# Reshaping a minibinder against a hydrogenase chaperone

We start with an 87-residue minibinder that rests its strands, loops and first helix against a HypC/HybG/HupF family hydrogenase formation chaperone from the Parcubacteria group.

Here is the target: MKADASARILFLKYAFPCAGVTLARGKITQKEYSGLEKAARTSAQIEWKTLERIFAPAWRRIRESARELNADPRDLQTIREYYLKFHNQYIAAKDGSYAHAPEILCRLCRVEKGKIVSMGDDFFIVKIRSITRPVSRMLCKDASIGDTVSVHYGYAVEKV

And here is the starting binder: MNISFALNKLGDDKYALKEINPSGKVTLKPEVTKKEKDELVKYWRENFKGYSVVETKEGNVYLVKRRPDGTLPEVSDEELKRIRNSF

In silico complex, binder last:
């Protein structure tokens, strides 16, 4: 898989978990949501222009983080570093719309890491600190018991 | 599917937050307290136009998409049970 293709897929996988809220707010159509879901589930490519438009707040933060890293914002490692290192810092700093969001939305949006302790067909049971809970495996089908995964809004996103 | 989110009461200060996608699949989100549930419901009322908040006697809360004419669609007891029994 080409590095550019991998970066777009990873960005989509990290951003998609919040697309249901975006749909309910009326910012995307149901057709757009279904296309994003299918692409995230099947690791299909979405054009950069589309990702940048639909996930514009995340894209701004990715570009800012890339400047801090002296890196290309469309690079796979830049996308990964944003979600694993900077994403929660932007939430804690009340950046952009987080300044006006209730605290619960800020908490729900955090990216966390957890260890897979058991699994079923459609979900992993993941231990995050002292709590275990099911997360969807839709975005991260290759992970196994014992792996550590990133978790975003109820989805395992990647092995970390 | 007309229900997009559910808050299922697990105890006095404990709610399961669930998202139901257009095809009816349920994903479980981080657990929330009663205070957090109230903040979410307030956020839903203020920001999710075209939806209504429906609360049951048991303390469960559902975000239901309205019909184009503004009326609430029927939501069967069977569907509510399915959502409660998911996770």
């Amino acid at each position: 898989m080409k590095a550019d293709a991998s970066a777009r897929i990873l960005f989509l996988k990290y951003a998609f978990p919040c697309a249901g809220v975006t749909l309910a707010r009326g910012k995307i159509t149901q057709k757009e949501y279904s296309g994003l879901e299918k692409a995230a589930r099947t690791s299909a490519q979405i054009e950069w222009k589309t990702l940048e438009r639909i996930f514009a707040p995340a894209w701004r933060r990715i570009r800012e983080s890339a400047r801090e890293l002296n890196a290309d914002p469309r690079d796979l490692q830049t996308i990964r570093e944003y979600y694993l290192k900077f994403h929660n810092q932007y939430i804690a700093a009340k950046d952009g719309s987080y300044a006006h969001a209730p605290e619960i939305l800020c908490r729900l949006c955090r990216v966390e890491k957890g260890k897979i302790v058991s699994m079923g067909d459609d979900f992993f049971i993941v231990k995050i600190r002292s709590i275990t809970r099911p997360v969807s495996r839709m975005l991260c089908k290759d992970a196994s018991i014992g792996d550590t995964v990133s978790v975003h809004y109820g989805y395992a996103v990647e092995k970390v | 599917m007309n229900i997009s989110f559910a808050l299922n009461k697990l105890g006095d200060d404990k709610y399961a937050l669930k998202e139901i996608n257009p095809s009816g699949k349920v994903t479980l989100k981080p657990e929330v307290t009663k205070k957090e549930k109230d903040e979410l419901v307030k956020y839903w009322r203020e920001n999710f136009k075209g939806y209504s908040v429906v609360e049951t006697k048991e303390g469960n809360v559902y975000l239901v998409k309205r019909r184009p004419d503004g009326t609430l669609p029927e939501v069967s007891d069977e569907e509510l049970k399915r959502i409660r029994n998911s996770f």

Every structure and binding effect we discuss comes from computed models of the complex, with nothing measured.

The binder's Leu17, Pro30, Val32, Glu36, Leu40 and Tyr43 gather around the target helix bearing Ile104, Leu105, Arg107 and Leu108. Its third strand also reaches target Pro134, Tyr153 and Tyr155, while its Phe48 and Tyr51 cover the helix around target Ala24. Each substitution is made in the binder, on the best design so far.

## p.Thr27Ala

Introducing p.Thr27Ala is predicted to lower binding sharply. Thr27, in the third strand, lies against target Tyr155, and alanine still does. The contacts alone don't explain the drop, though threonine's branched side chain may support the strand better. We keep threonine.

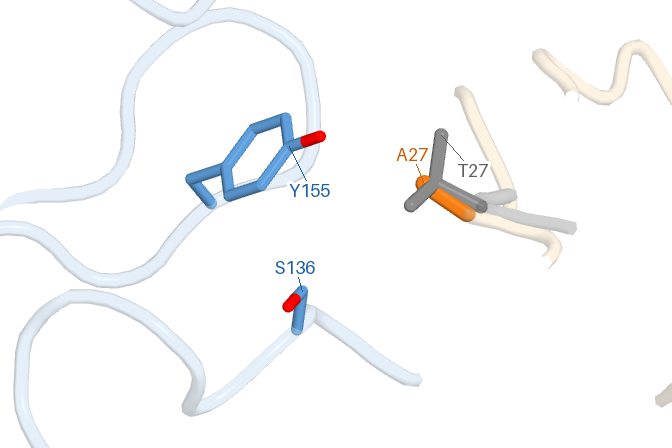
Here is p.Thr27Ala, with the old side chain gray, the new one orange, and target Ser136 and Tyr155 blue. In every panel, a dashed line is a polar contact in that particular model; only those that persist from model to model count as bonds in the text.

## p.Leu17Glu

For predicted binding, p.Leu17Glu is very harmful. Leu17, in the second strand, meets target Leu108, whereas the mutant cannot be placed reliably on the target. A charge is probably unwelcome at this greasy contact, so leucine stays.

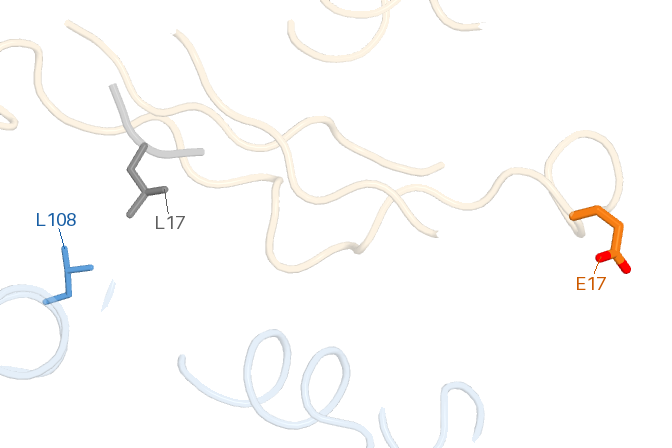
The p.Leu17Glu mutant is laid onto the earlier design's pose, beside target Leu108.

## p.Asn21Tyr

Owing to p.Asn21Tyr, the modelled complex weakens greatly. This loop asparagine touches target Tyr33. Tyrosine keeps that contact, reaches target Phe16 and hydrogen-bonds to target Tyr155, but binder Thr27 loses its hold on Tyr155. The ring may be buying new contacts at the expense of a better arrangement.

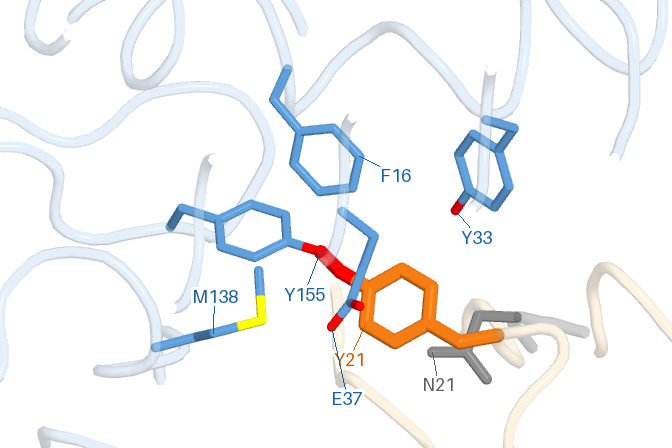
We see p.Asn21Tyr among target Phe16, Tyr33, Glu37, Met138 and Tyr155.

## p.Glu36Tyr

In the p.Glu36Tyr mutant, the predicted interaction is much weaker. Glu36, in the first helix, leans on target Ile104 and forms a salt bridge with Arg107. Tyrosine touches both, adds target Glu103 and hydrogen-bonds to Arg107, but binder Glu31 loses its backbone hydrogen bond to that arginine. Perhaps the ring is too bulky here.

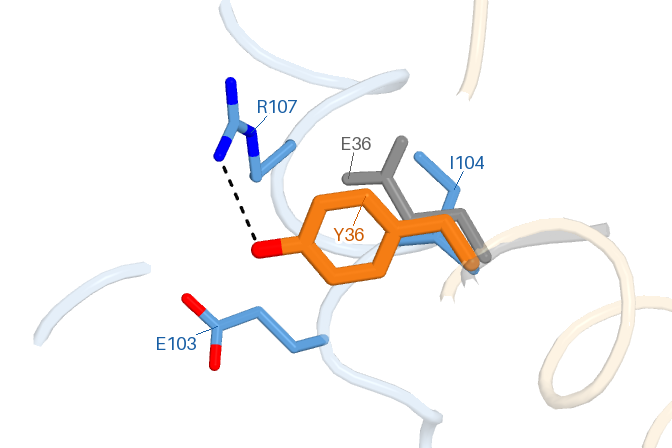
This view shows p.Glu36Tyr with target Glu103, Ile104 and Arg107.

## p.Phe5Gln

The expected affinity with p.Phe5Gln falls far below the best design so far. Phe5, in the first strand, only grazes target Gly20, Val21 and Tyr153, and glutamine finds no lasting partner. The binder shifts: its Tyr43 gains a hydrogen bond to target Arg25, while its Leu17, Asn21 and Thr27 lose their packing. This suggests that Phe5 helps position the binding face.

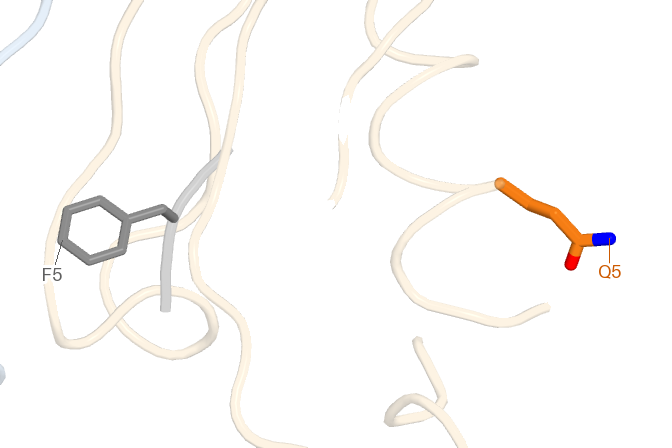
For p.Phe5Gln, the old binder is laid onto the new pose, with no target residue near enough to draw.

## p.Leu28Tyr

Introducing p.Leu28Tyr lowers predicted binding. Either side chain at this third-strand position rests on target Pro134, but with tyrosine, binder Lys29 loses its hydrogen bond to the backbone of target Tyr153. The larger ring may nudge the strand out of place.

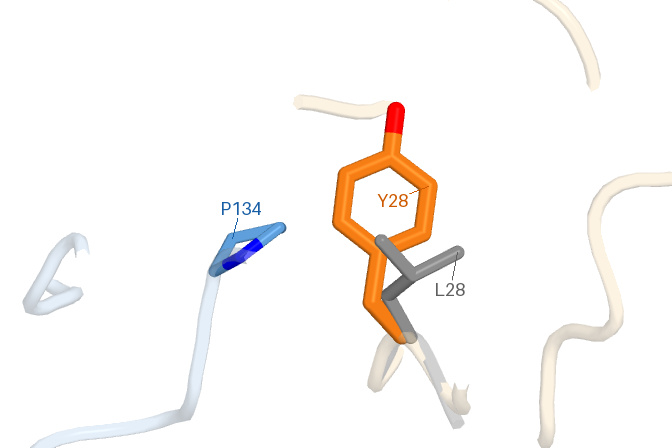
Here p.Leu28Tyr appears beside target Pro134.

## p.Tyr51Ile

For computed binding, p.Tyr51Ile makes little difference. Tyr51, in the fourth strand, covers target Ala24, while isoleucine makes no consistent contact. Binder Lys49 may compensate, gaining a backbone-to-backbone hydrogen bond with Ala24 and packing against target Arg25. We stay with the starting design.

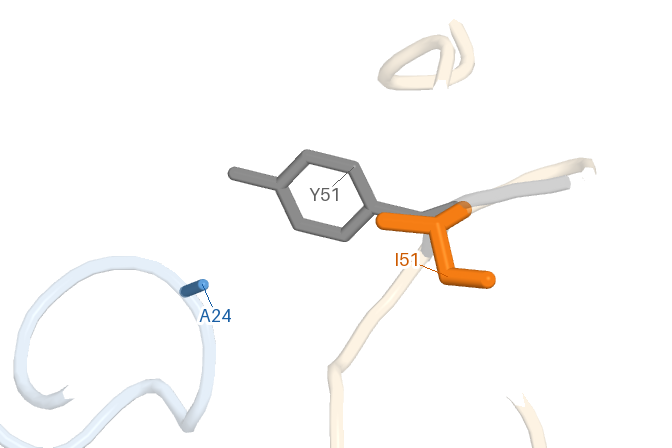
We see p.Tyr51Ile near target Ala24.

## p.Val32Ala

Owing to p.Val32Ala, the complex is expected to weaken. Valine, in the third strand, sits against target Ile104, which alanine scarcely reaches. Binder Pro22 and Lys29 gain contacts, but Leu17 and Thr27 lose theirs. A lone methyl group seems too small for this spot.

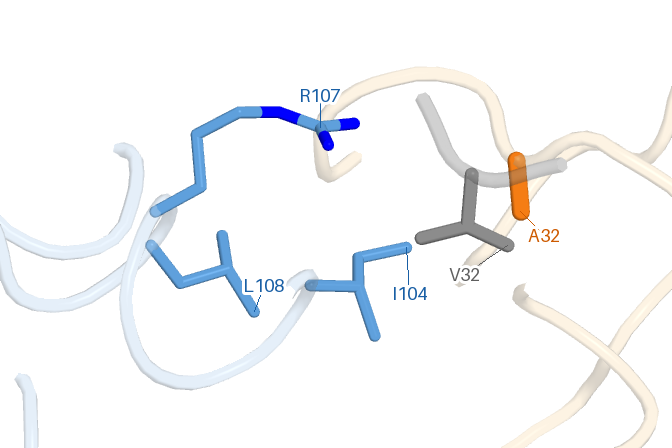
This is p.Val32Ala with target Ile104, Arg107 and Leu108.

## p.Phe48Ile

In the p.Phe48Ile mutant, the modelled interaction is essentially preserved. This loop phenylalanine spans target Val21, Ala24 and Arg25, and isoleucine gives up only Val21. An aromatic ring appears unnecessary, but with no gain the substitution is set aside.

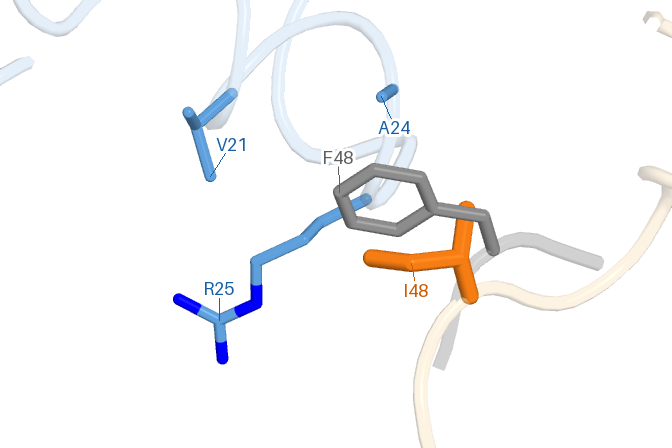
Here p.Phe48Ile faces target Val21, Ala24 and Arg25.

## p.Asn21His

Predicted affinity with p.Asn21His declines from the best design so far. Asparagine's packing against target Tyr33 gives way to a hydrogen bond from histidine. As with tyrosine, a new bond brings no benefit, so this loop position may prefer a compact side chain.

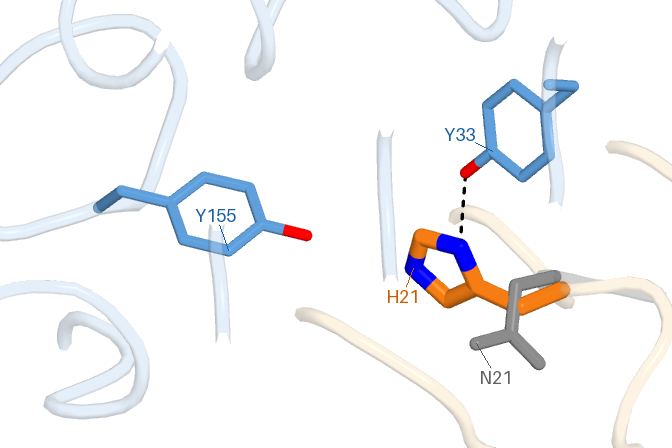
We see p.Asn21His with target Tyr33 and Tyr155.

## p.Glu39Tyr

Introducing p.Glu39Tyr is expected to reduce binding severely. Glu39, in the first helix, merely brushes target Pro102, Glu103 and Ile104. Tyrosine brushes Pro102 and Ile104, and binder Tyr43 gains a hydrogen bond to target Arg25. These small changes leave the large loss unexplained.

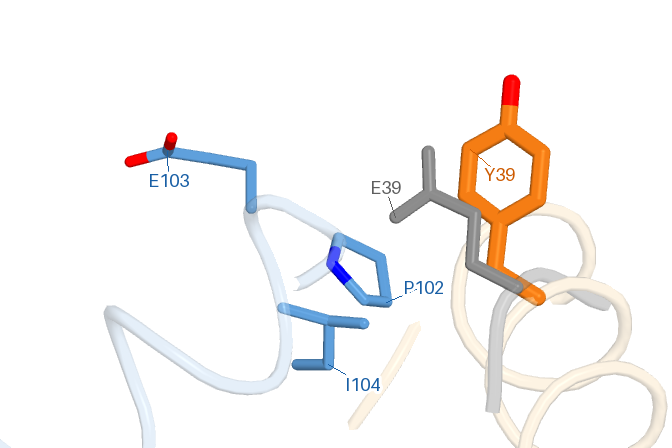
This view shows p.Glu39Tyr near target Pro102, Glu103 and Ile104.

## p.Val32Trp

For modelled binding, p.Val32Trp is very damaging. Tryptophan keeps valine's contact with target Ile104, but neighbouring binder Glu31 loses its backbone hydrogen bond to target Arg107. Taken with alanine, this suggests a site suited to something about valine's size.

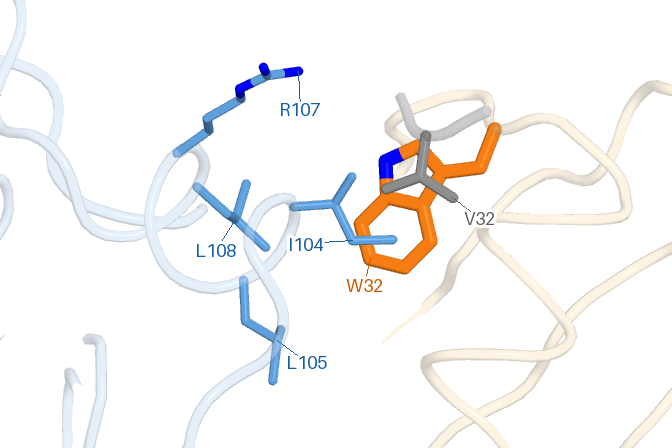
Here is p.Val32Trp against target Ile104, Leu105, Arg107 and Leu108.

## p.Glu39Phe

Owing to p.Glu39Phe, the predicted complex weakens. Like glutamate, phenylalanine only skims target Pro102 and Ile104. Binder Pro22 and Tyr43 gain contacts, while binder Phe48 loses target Val21. Both aromatic replacements fare poorly, perhaps because this rim position favors a charged, well-solvated side chain.

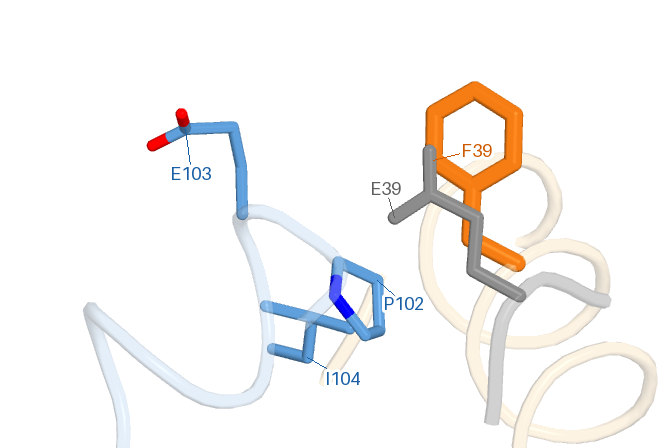
We see p.Glu39Phe beside target Pro102, Glu103 and Ile104.

## p.Phe48Met

In the p.Phe48Met mutant, the predicted interaction is strengthened. Methionine retains phenylalanine's contacts with target Val21, Ala24 and Arg25. Binder Phe5 now settles onto Val21 too, although binder Asn21 leaves target Tyr33. A flexible, unbranched chain may fit this helix better than a ring or isoleucine does. We carry Met48 forward in the new best design so far.

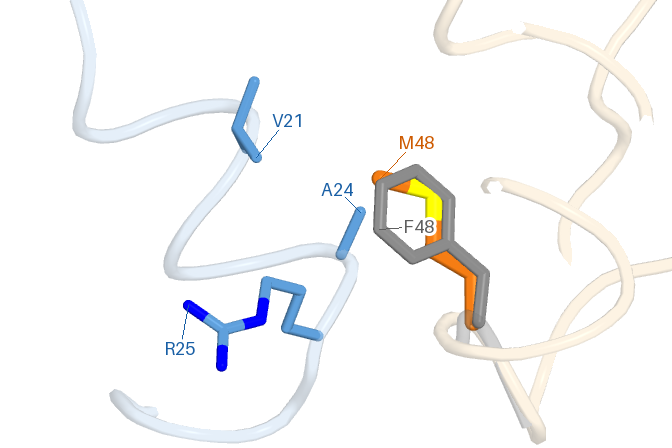
This is p.Phe48Met with target Val21, Ala24 and Arg25.

## p.Asn47Glu

Expected affinity with p.Asn47Glu stays about level with the Met48 design. Asn47, ending the first helix, lightly touches target Ala24 and Arg25, and glutamate forms a salt bridge with that arginine. The cost of shedding water may cancel the attraction. We keep asparagine.

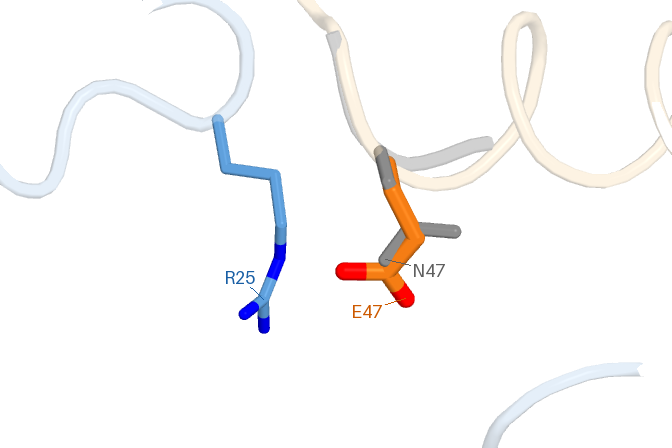
Here p.Asn47Glu appears beside target Arg25.

## p.Glu36Gly

Introducing p.Glu36Gly leaves predicted binding roughly intact. Glycine gives up the salt bridge to target Arg107 and most of the contact with Ile104, while binder Glu39 gains a hydrogen bond to the Ile104 backbone. Either the bridge matters little or the new bond offsets its loss. Glutamate remains.

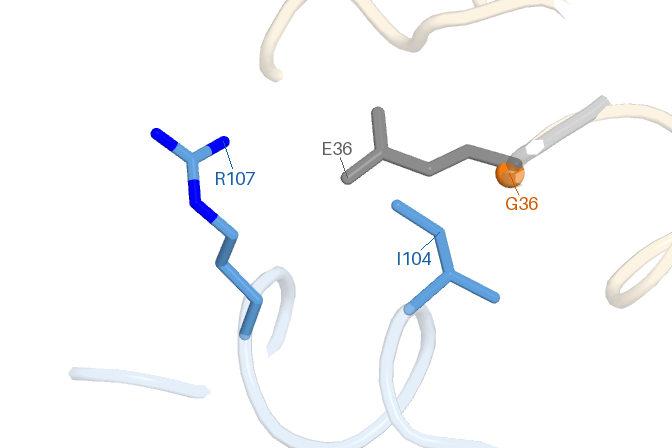
We see p.Glu36Gly with target Ile104 and Arg107.

## p.Glu36Ile

For computed binding, p.Glu36Ile is very costly. Isoleucine stays on target Ile104 without the salt bridge, and binder Phe5, Leu17 and Thr27 lose target Val21, Leu108 and Tyr155, respectively. Since glycine is tolerated, the likelier trouble with both isoleucine and tyrosine is bulk that disturbs how the binder sits.

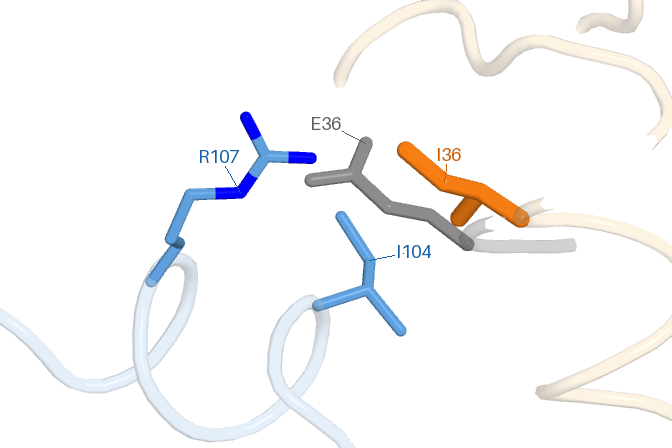
This view shows p.Glu36Ile with target Ile104 and Arg107.

## p.Pro30Val

Owing to p.Pro30Val, the modelled complex strengthens. Valine touches target Leu108 and Arg133 just as proline does, but its surroundings rearrange. Binder Glu19 gains a hydrogen bond to target Tyr153, binder Leu28 moves from target Pro134 to Tyr153, and binder Asn21 regains target Tyr33. In exchange, binder Leu17 leaves Leu108 and binder Lys29 loses its bond to the Tyr153 backbone. Valine suits strands better than proline, which may let the third strand settle more favorably. We keep it.

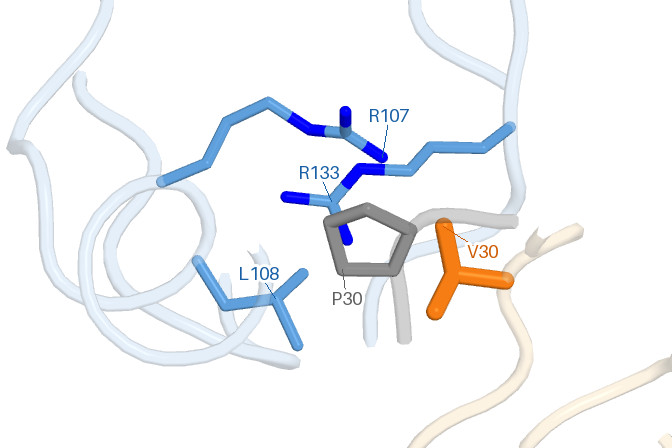
Here is p.Pro30Val with target Arg107, Leu108 and Arg133.

## The design with p.Pro30Val and p.Phe48Met

The best design overall carries these two substitutions. It is predicted to bind better than the start, and its interface is modelled with confidence.

Here is its sequence: MNISFALNKLGDDKYALKEINPSGKVTLKVEVTKKEKDELVKYWRENMKGYSVVETKEGNVYLVKRRPDGTLPEVSDEELKRIRNSF

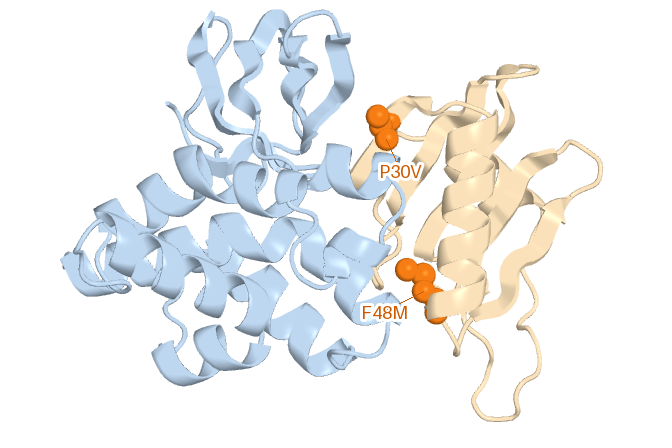
The whole final complex shows the target in pale blue and the binder in pale orange, with binder Val30 and Met48 as orange spheres.

So what does this target want? The predictions favor moderately sized nonpolar side chains around its Ile104 to Leu108 helix: valines at binder positions 30 and 32, accompanied by the untested Leu40 and Tyr43. Over target Ala24 and Arg25, they favor flexible methionine at binder position 48. They also favor keeping the binder's Thr27 and Leu28 near target Tyr155 and Tyr153, compact Asn21 beside target Tyr33, and the binder's Phe5, Leu17 and Glu39, even where direct contact is sparse.

They discourage rings at binder positions 21, 28, 32, 36 and 39, isoleucine at 36, alanine at 27 or 32, and polar replacements at 5 or 17. In these models, an extra hydrogen bond or salt bridge is no assurance of improvement, and both gains come from side chains that keep their existing partners while changing shape.